Biochemist: What is the target, and where does the binder sit?

Structural biologist: It is a plasmid-related protein from Pseudomonadota, possibly just one domain. A nanobody is modelled against its strands and the neighbouring helices and loops. Every structure and outcome here is computed, not measured.

Biochemist: The target sequence is: MTTEEQLLERYGPLLSLTDLSELLKRSPDGLRISLQSQSEFAVKWNAAKRKVGRRVYFRATDVAGLIDEA

The starting nanobody, numbered sequentially rather than by an antibody scheme, is: QVQLVESGGGMVQPGGSLRLSCAASGFTLSDYLLSWVRRAPGKGPEWVSTILDGNDDTYYADSVKGRFTISRDNAKNTLYLQMNSLKPEDTALYYCARPNHESASFYSFAYWGQGTQVTVSS

Predicted starting complex, target first:
């Protein structure tokens, strides 16, 4: 079972910031701050980000790719 | 009060089509992602499709790609699922669902409709 298949089974096509923080074993506030930086981490992971209104989600497909690259 | 009401289900032969509707009230449709989830008899929930923003920001399970189309009309606060080329395997109770504030996971959906039954039999 691929990383993408596991994420789709557990979360569906999108993860919230909270979902992502649990997956990456980071606090939600810590993750939010990291994503606001100009780091390589922030550039890569913000590319997976999608907004709906004022809510932020991350595409499971992109998250799976980033996990597999690390 | 948040409410989701599904309709449009019915009995159809294999190869047929149905259009499901989900009337939403109590929230602004464009502030949330919206999903269709189905539950076949004796099975757990299966994610079908999700729409984020506008009718071109859509996602589908592999089992329905090319056959189902999710869309929404924000003016009518209504979500749709156009189902074409239906198969017996599509037989299920279909729900529209909205996530809670803190999670996009359909296992932690905060709001569901009552569901609308789709039966595909020869």

What do E102Q, S103K and A104Y do in CDR3?

Structural biologist: Originally, binder Glu102's backbone hydrogen-bonds to target Ser16, and Ser103 to target Asp19. Ala104 rests against target Leu15 and Tyr57, its backbone also bonding to Asp19. Predicted binding is reduced, and no reliable pose emerges. Tyrosine may be too bulky, but the replacements aren't separated.

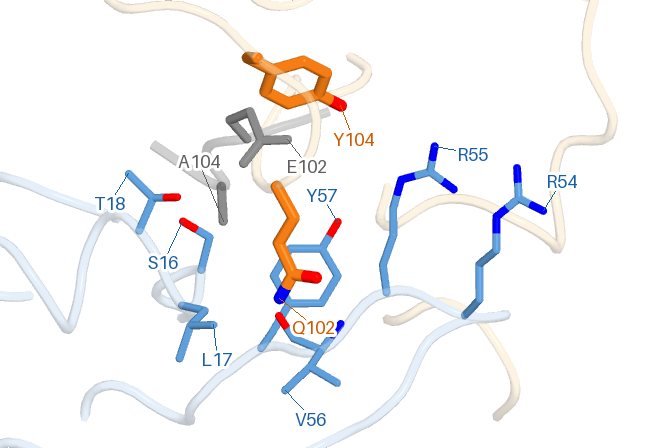
A104Y and E102Q overlaid on the earlier pose near target Ser16 and Tyr57, with old side chains gray, new ones orange and target residues blue. Throughout, dashed lines are the polar contacts of just the one model drawn; the text follows the consensus of the predictions, so the two can differ.

Biochemist: What about H101D, S105A and F106W?

Structural biologist: In CDR3, His101 grazes target Arg55, Ser105 touches target Tyr11, and Phe106 touches target Tyr11 and Gly12. Predicted affinity is higher, so this becomes the template for subsequent replacements. Asp101 forms a salt bridge with Arg55, Ala105 stays against Tyr11, and Trp106 bonds to Tyr11 backbone to backbone. Charge pairing plausibly contributes, though all three change together.

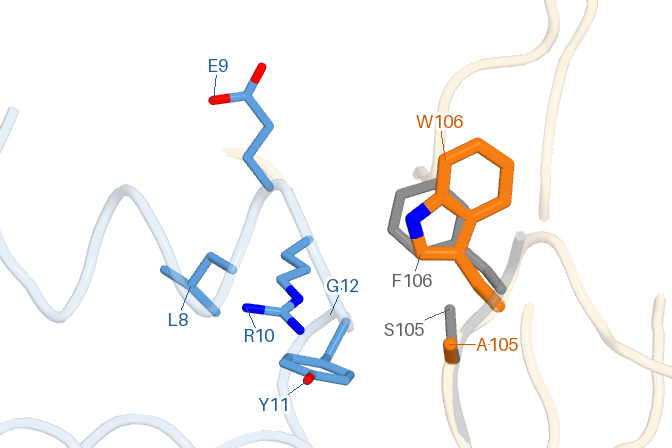
F106W and S105A beside target Tyr11 and Gly12.

Biochemist: And D57S with E102R?

Structural biologist: Asp57 in CDR2 brushes target Arg50, while Glu102's backbone bonds to target Ser16 and Thr18. The variant comes out behind in the prediction. Ser57 has no lasting contact, and Arg102 keeps only the Ser16 bond. Added positive charge may suit this arginine-rich surface poorly.

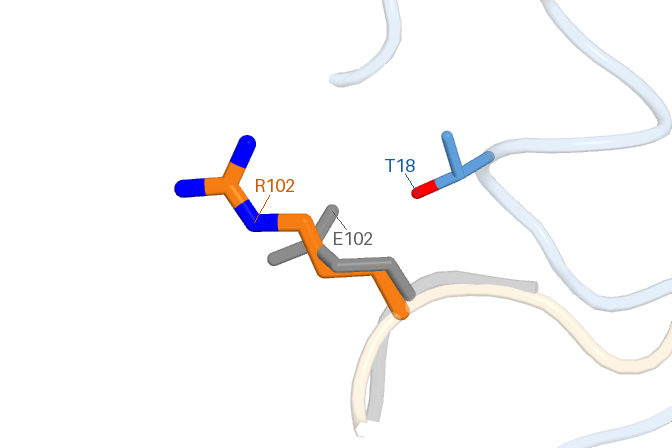
E102R beside target Thr18.

Biochemist: What does Y107R do?

Structural biologist: Tyr107 in CDR3 lies against target Arg10 and bonds to its backbone. Predicted affinity is much higher, making this the template. Arg107 bonds to the backbone of target Glu9 and forms a salt bridge with its side chain. That double hold on the helix probably explains the gain.

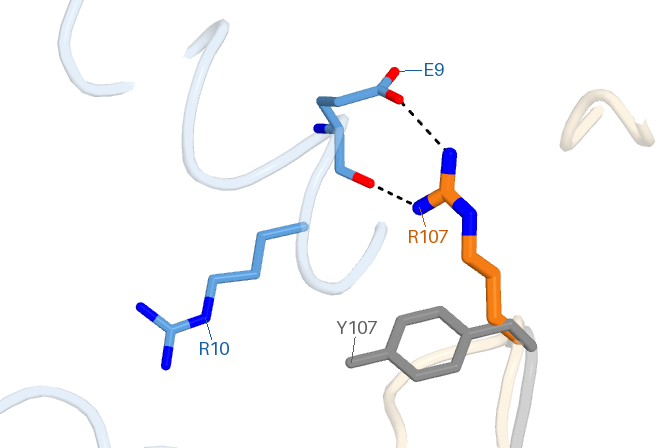
Y107R beside target Glu9 and Arg10.

Biochemist: How about Y59Q with W106V?

Structural biologist: Tyr59 in CDR2 covers target Pro13, Leu14 and Arg59, and Trp106 has its backbone bond to target Tyr11. By the model, this variant is far less likely to bind. Its placement is uncertain; removing two aromatic side chains may cost too much packing.

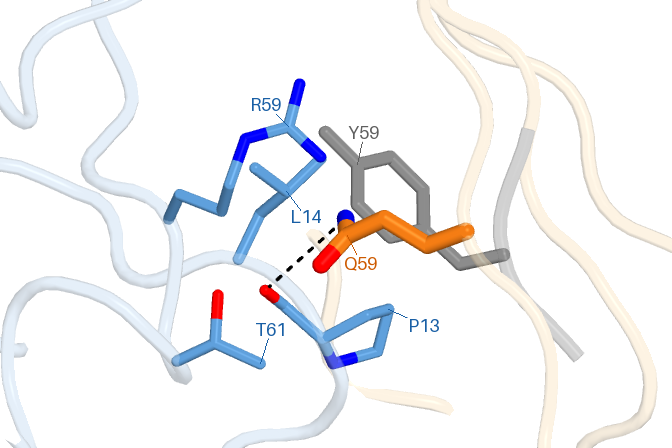
Y59Q near target Pro13, Leu14 and Arg59.

Biochemist: And L29F with S103T?

Structural biologist: Leu29 in CDR1 has no consistent target contact, and Ser103 bonds to target Asp19. Predicted binding is improved, and both replacements join the template. Phe29 stays off the interface and Thr103 keeps the bond, so their own contacts don't explain it. Elsewhere, binder Asp57 gains a salt bridge with target Arg50, suggesting a small repositioning.

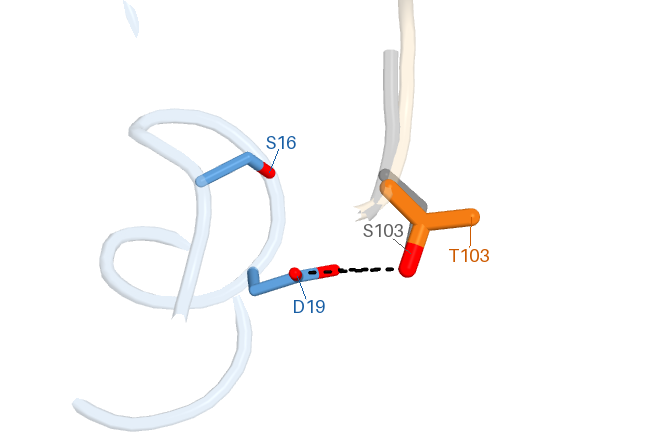
S103T beside target Ser16 and Asp19.

Biochemist: What happens with T103S and A105S?

Structural biologist: Thr103 bonds to target Asp19, and Ala105 touches target Tyr11. The pair is expected to hurt considerably. Both contacts survive, and Ser105 adds a bond to target Arg10's backbone. However, binder Asp31 and Trp106 lose their backbone bonds to target Arg55 and Tyr11, which may outweigh it.

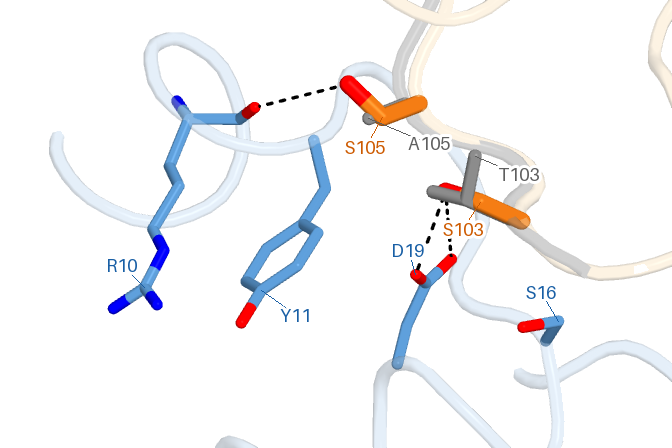
A105S and T103S near target Arg10, Tyr11 and Asp19.

Biochemist: And D31E with E102D?

Structural biologist: Asp31 in CDR1 touches target Gly53 and bonds through its backbone to target Arg55; Glu102's backbone holds target Ser16 and Thr18. Predicted binding is essentially unchanged, so the template stays. These contacts persist, and Asp102 adds a bond to Thr18. Backbone bonds probably care little about side-chain length.

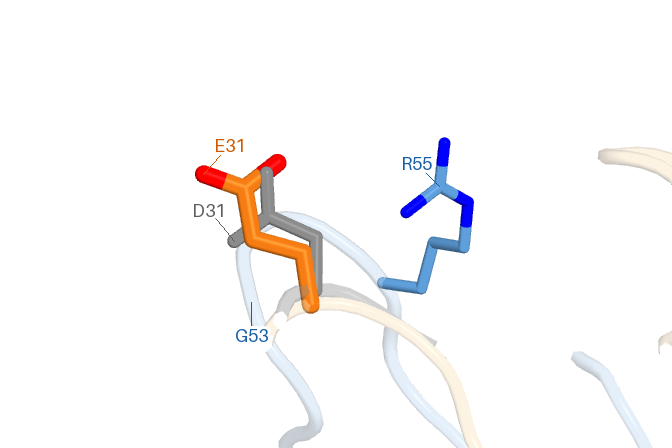
D31E beside target Gly53 and Arg55.

Biochemist: What about L52Q with A105E?

Structural biologist: Leu52 in CDR2 nestles among target Leu14, Arg50 and Val52, while Ala105 meets target Tyr11. Predicted affinity is much lower, with no dependable pose. Polar side chains may be costly to bury at these largely nonpolar contacts, though either could be responsible.

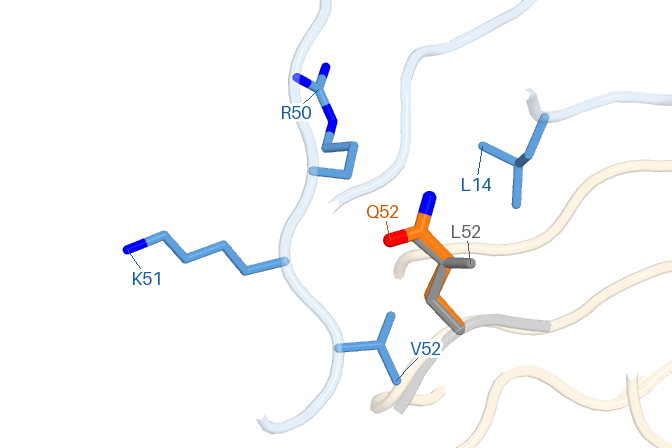
L52Q overlaid on the earlier pose near target Leu14, Arg50 and Val52.

Biochemist: And D53G?

Structural biologist: Asp53 in CDR2 leans on target Val52. The prediction is about level, and the template is kept. Gly53 hardly reaches Val52, suggesting this contact contributes little.

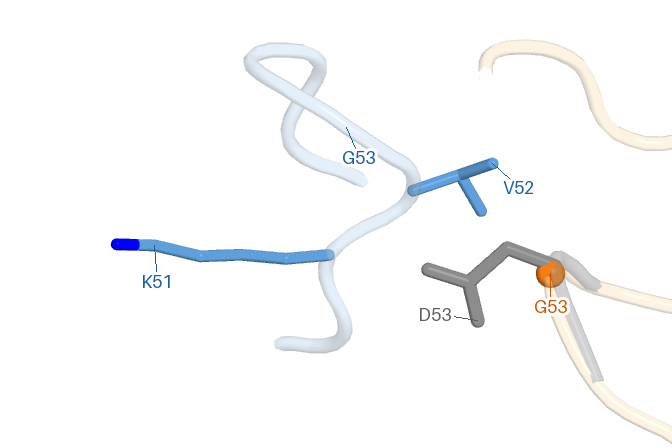
D53G beside target Val52.

Biochemist: What does T103Y do?

Structural biologist: Thr103 hydrogen-bonds to target Asp19. Predicted binding is reduced. Tyr103 spreads over target Thr18, Asp19 and Glu22, bonding to Glu22 instead. The extra packing apparently can't replace a short hydroxyl side chain reaching Asp19.

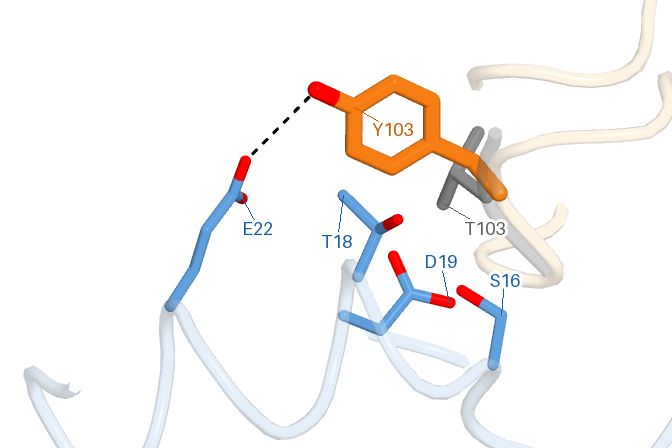
T103Y beside target Thr18, Asp19 and Glu22.

Biochemist: And D31E alone?

Structural biologist: Asp31 meets target Gly53 and Arg55. Predicted affinity is about the same, leaving the template in place. Glu31 keeps both contacts and adds a salt bridge with target Arg54, perhaps too exposed to water to matter.

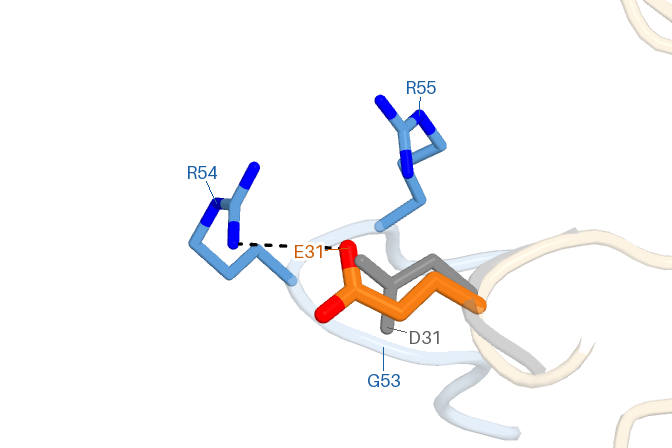
D31E beside target Gly53, Arg54 and Arg55.

Biochemist: How about D57M, E102S and A105V?

Structural biologist: Asp57 pairs with target Arg50, Glu102's backbone with target Ser16 and Thr18, and Ala105 touches target Tyr11. This variant falls far behind in the prediction. Met57 touches Arg50 without pairing charges, while Ser102 and Val105 retain their contacts. Binder Trp106 loses its backbone bond and Arg107 its salt bridge, so valine may displace the loop, though its effect isn't isolated.

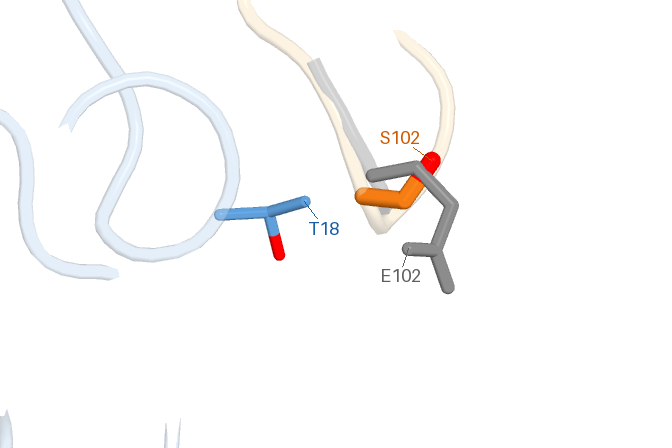
E102S beside target Thr18.

Biochemist: And Y59R, A104S and R107W?

Structural biologist: Tyr59 covers target Pro13, Leu14 and Arg59; Ala104 meets target Leu14, Leu15, Tyr57 and Asp19; Arg107 pairs with target Glu9. Predicted binding is sharply reduced. The binder's new Arg59 sits near the target's Arg59, Ser104 trades nonpolar packing for bonds to target Asp19 and Glu22, and Trp107 keeps only the bond to Glu9's backbone. Repulsion, lost packing and the missing salt bridge could each contribute.

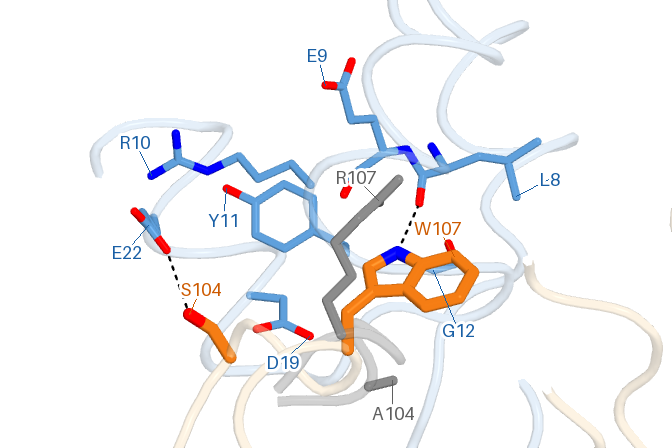
A104S and R107W near target Glu9, Asp19 and Glu22, with the old binder overlaid on the new pose.

Biochemist: What about A105S alone?

Structural biologist: Ala105 rests on target Tyr11. Predicted affinity is much lower. Ser105 keeps that contact and bonds to target Arg10's backbone, but binder Asp31 loses its backbone bond and Tyr59 some packing. Accommodating the hydroxyl may shift the whole binder, which could also explain the result alongside T103S.

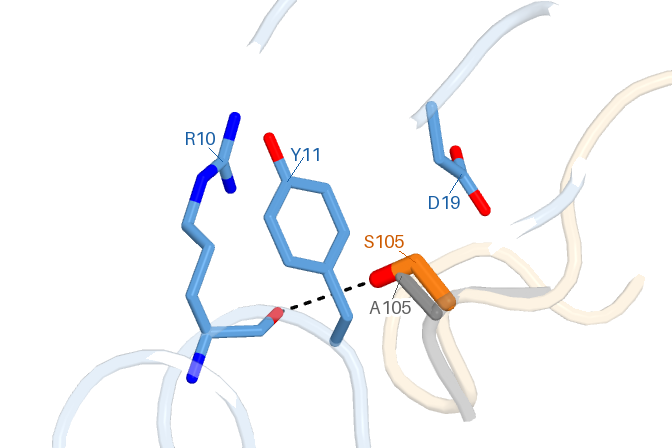
A105S near target Arg10 and Tyr11.

Biochemist: And T50W with D101E?

Structural biologist: Thr50 in CDR2 touches target Pro13, and Asp101 now bridges target Arg54 and Arg55. The model makes this variant much less likely to bind. Trp50 also reaches target Leu14, which binder Ala104 no longer touches, and Glu101 pairs only with Arg55. Crowding or poorer charge pairing could be responsible.

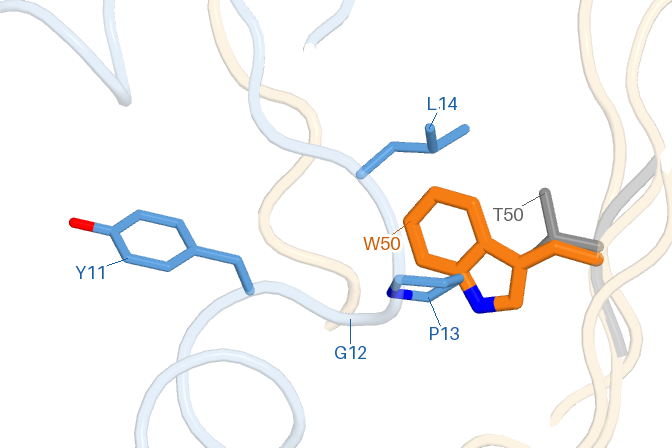
T50W beside target Pro13 and Leu14.

Biochemist: What does W106S do?

Structural biologist: Trp106 shares a backbone bond with target Tyr11. The replacement is expected to hurt greatly. Ser106 bonds to the backbones of target Tyr11 and Leu14, but binder Asp31, Thr50 and Glu102 lose contacts. The large ring may hold CDR3 in shape.

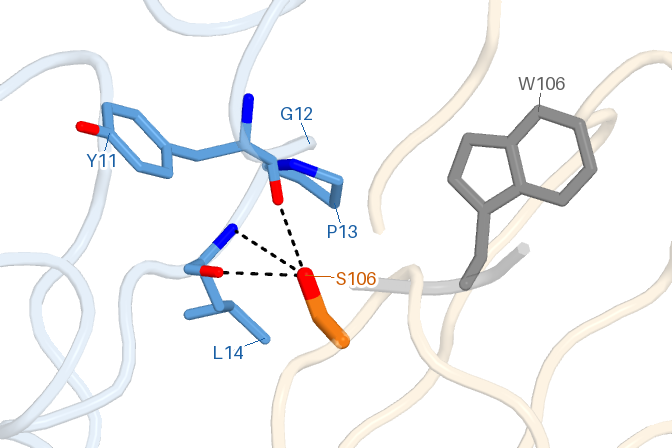
W106S near target Tyr11 and Leu14, with the old binder overlaid on the new pose.

Biochemist: Which design comes out best overall?

Structural biologist: The template carrying L29F, H101D, S103T, S105A, F106W and Y107R. Its predicted binding is greatly improved over the start, with a confidently modelled interface. Its sequence is: QVQLVESGGGMVQPGGSLRLSCAASGFTFSDYLLSWVRRAPGKGPEWVSTILDGNDDTYYADSVKGRFTISRDNAKNTLYLQMNSLKPEDTALYYCARPNDETAAWRSFAYWGQGTQVTVSS

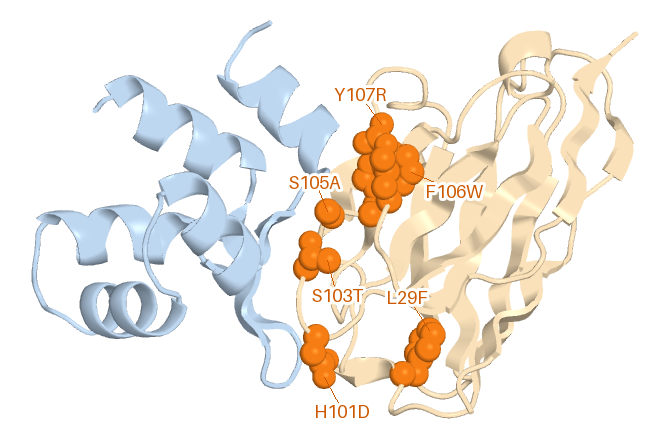
The final complex, with the target pale blue, the binder pale orange and side chains differing from the start as orange spheres.

Biochemist: So what does this target want from a binder?

Structural biologist: The predictions favor complementary charges, most clearly Arg107 against target Glu9, and probably Asp101 against target Arg54 and Arg55, and Asp57 against target Arg50. They favor keeping binder Trp47, Thr50, Leu52 and Tyr59 over the nonpolar patch at target Pro13 and Leu14. In CDR3, they prefer a short hydroxyl side chain at 103 for target Asp19, alanines at 104 and 105, and a large aromatic at 106. Binder positions 31 and 53 tolerate the replacements tried.

They disfavor tyrosine at 103 and serine at 105 or 106. Less certainly, because those replacements come in groups, they also disfavor bulk at 50 or 104, glutamine at 52 or 59, and positive charge near the target's arginines. A new hydrogen bond seems a poor trade when it disturbs the contacts around it.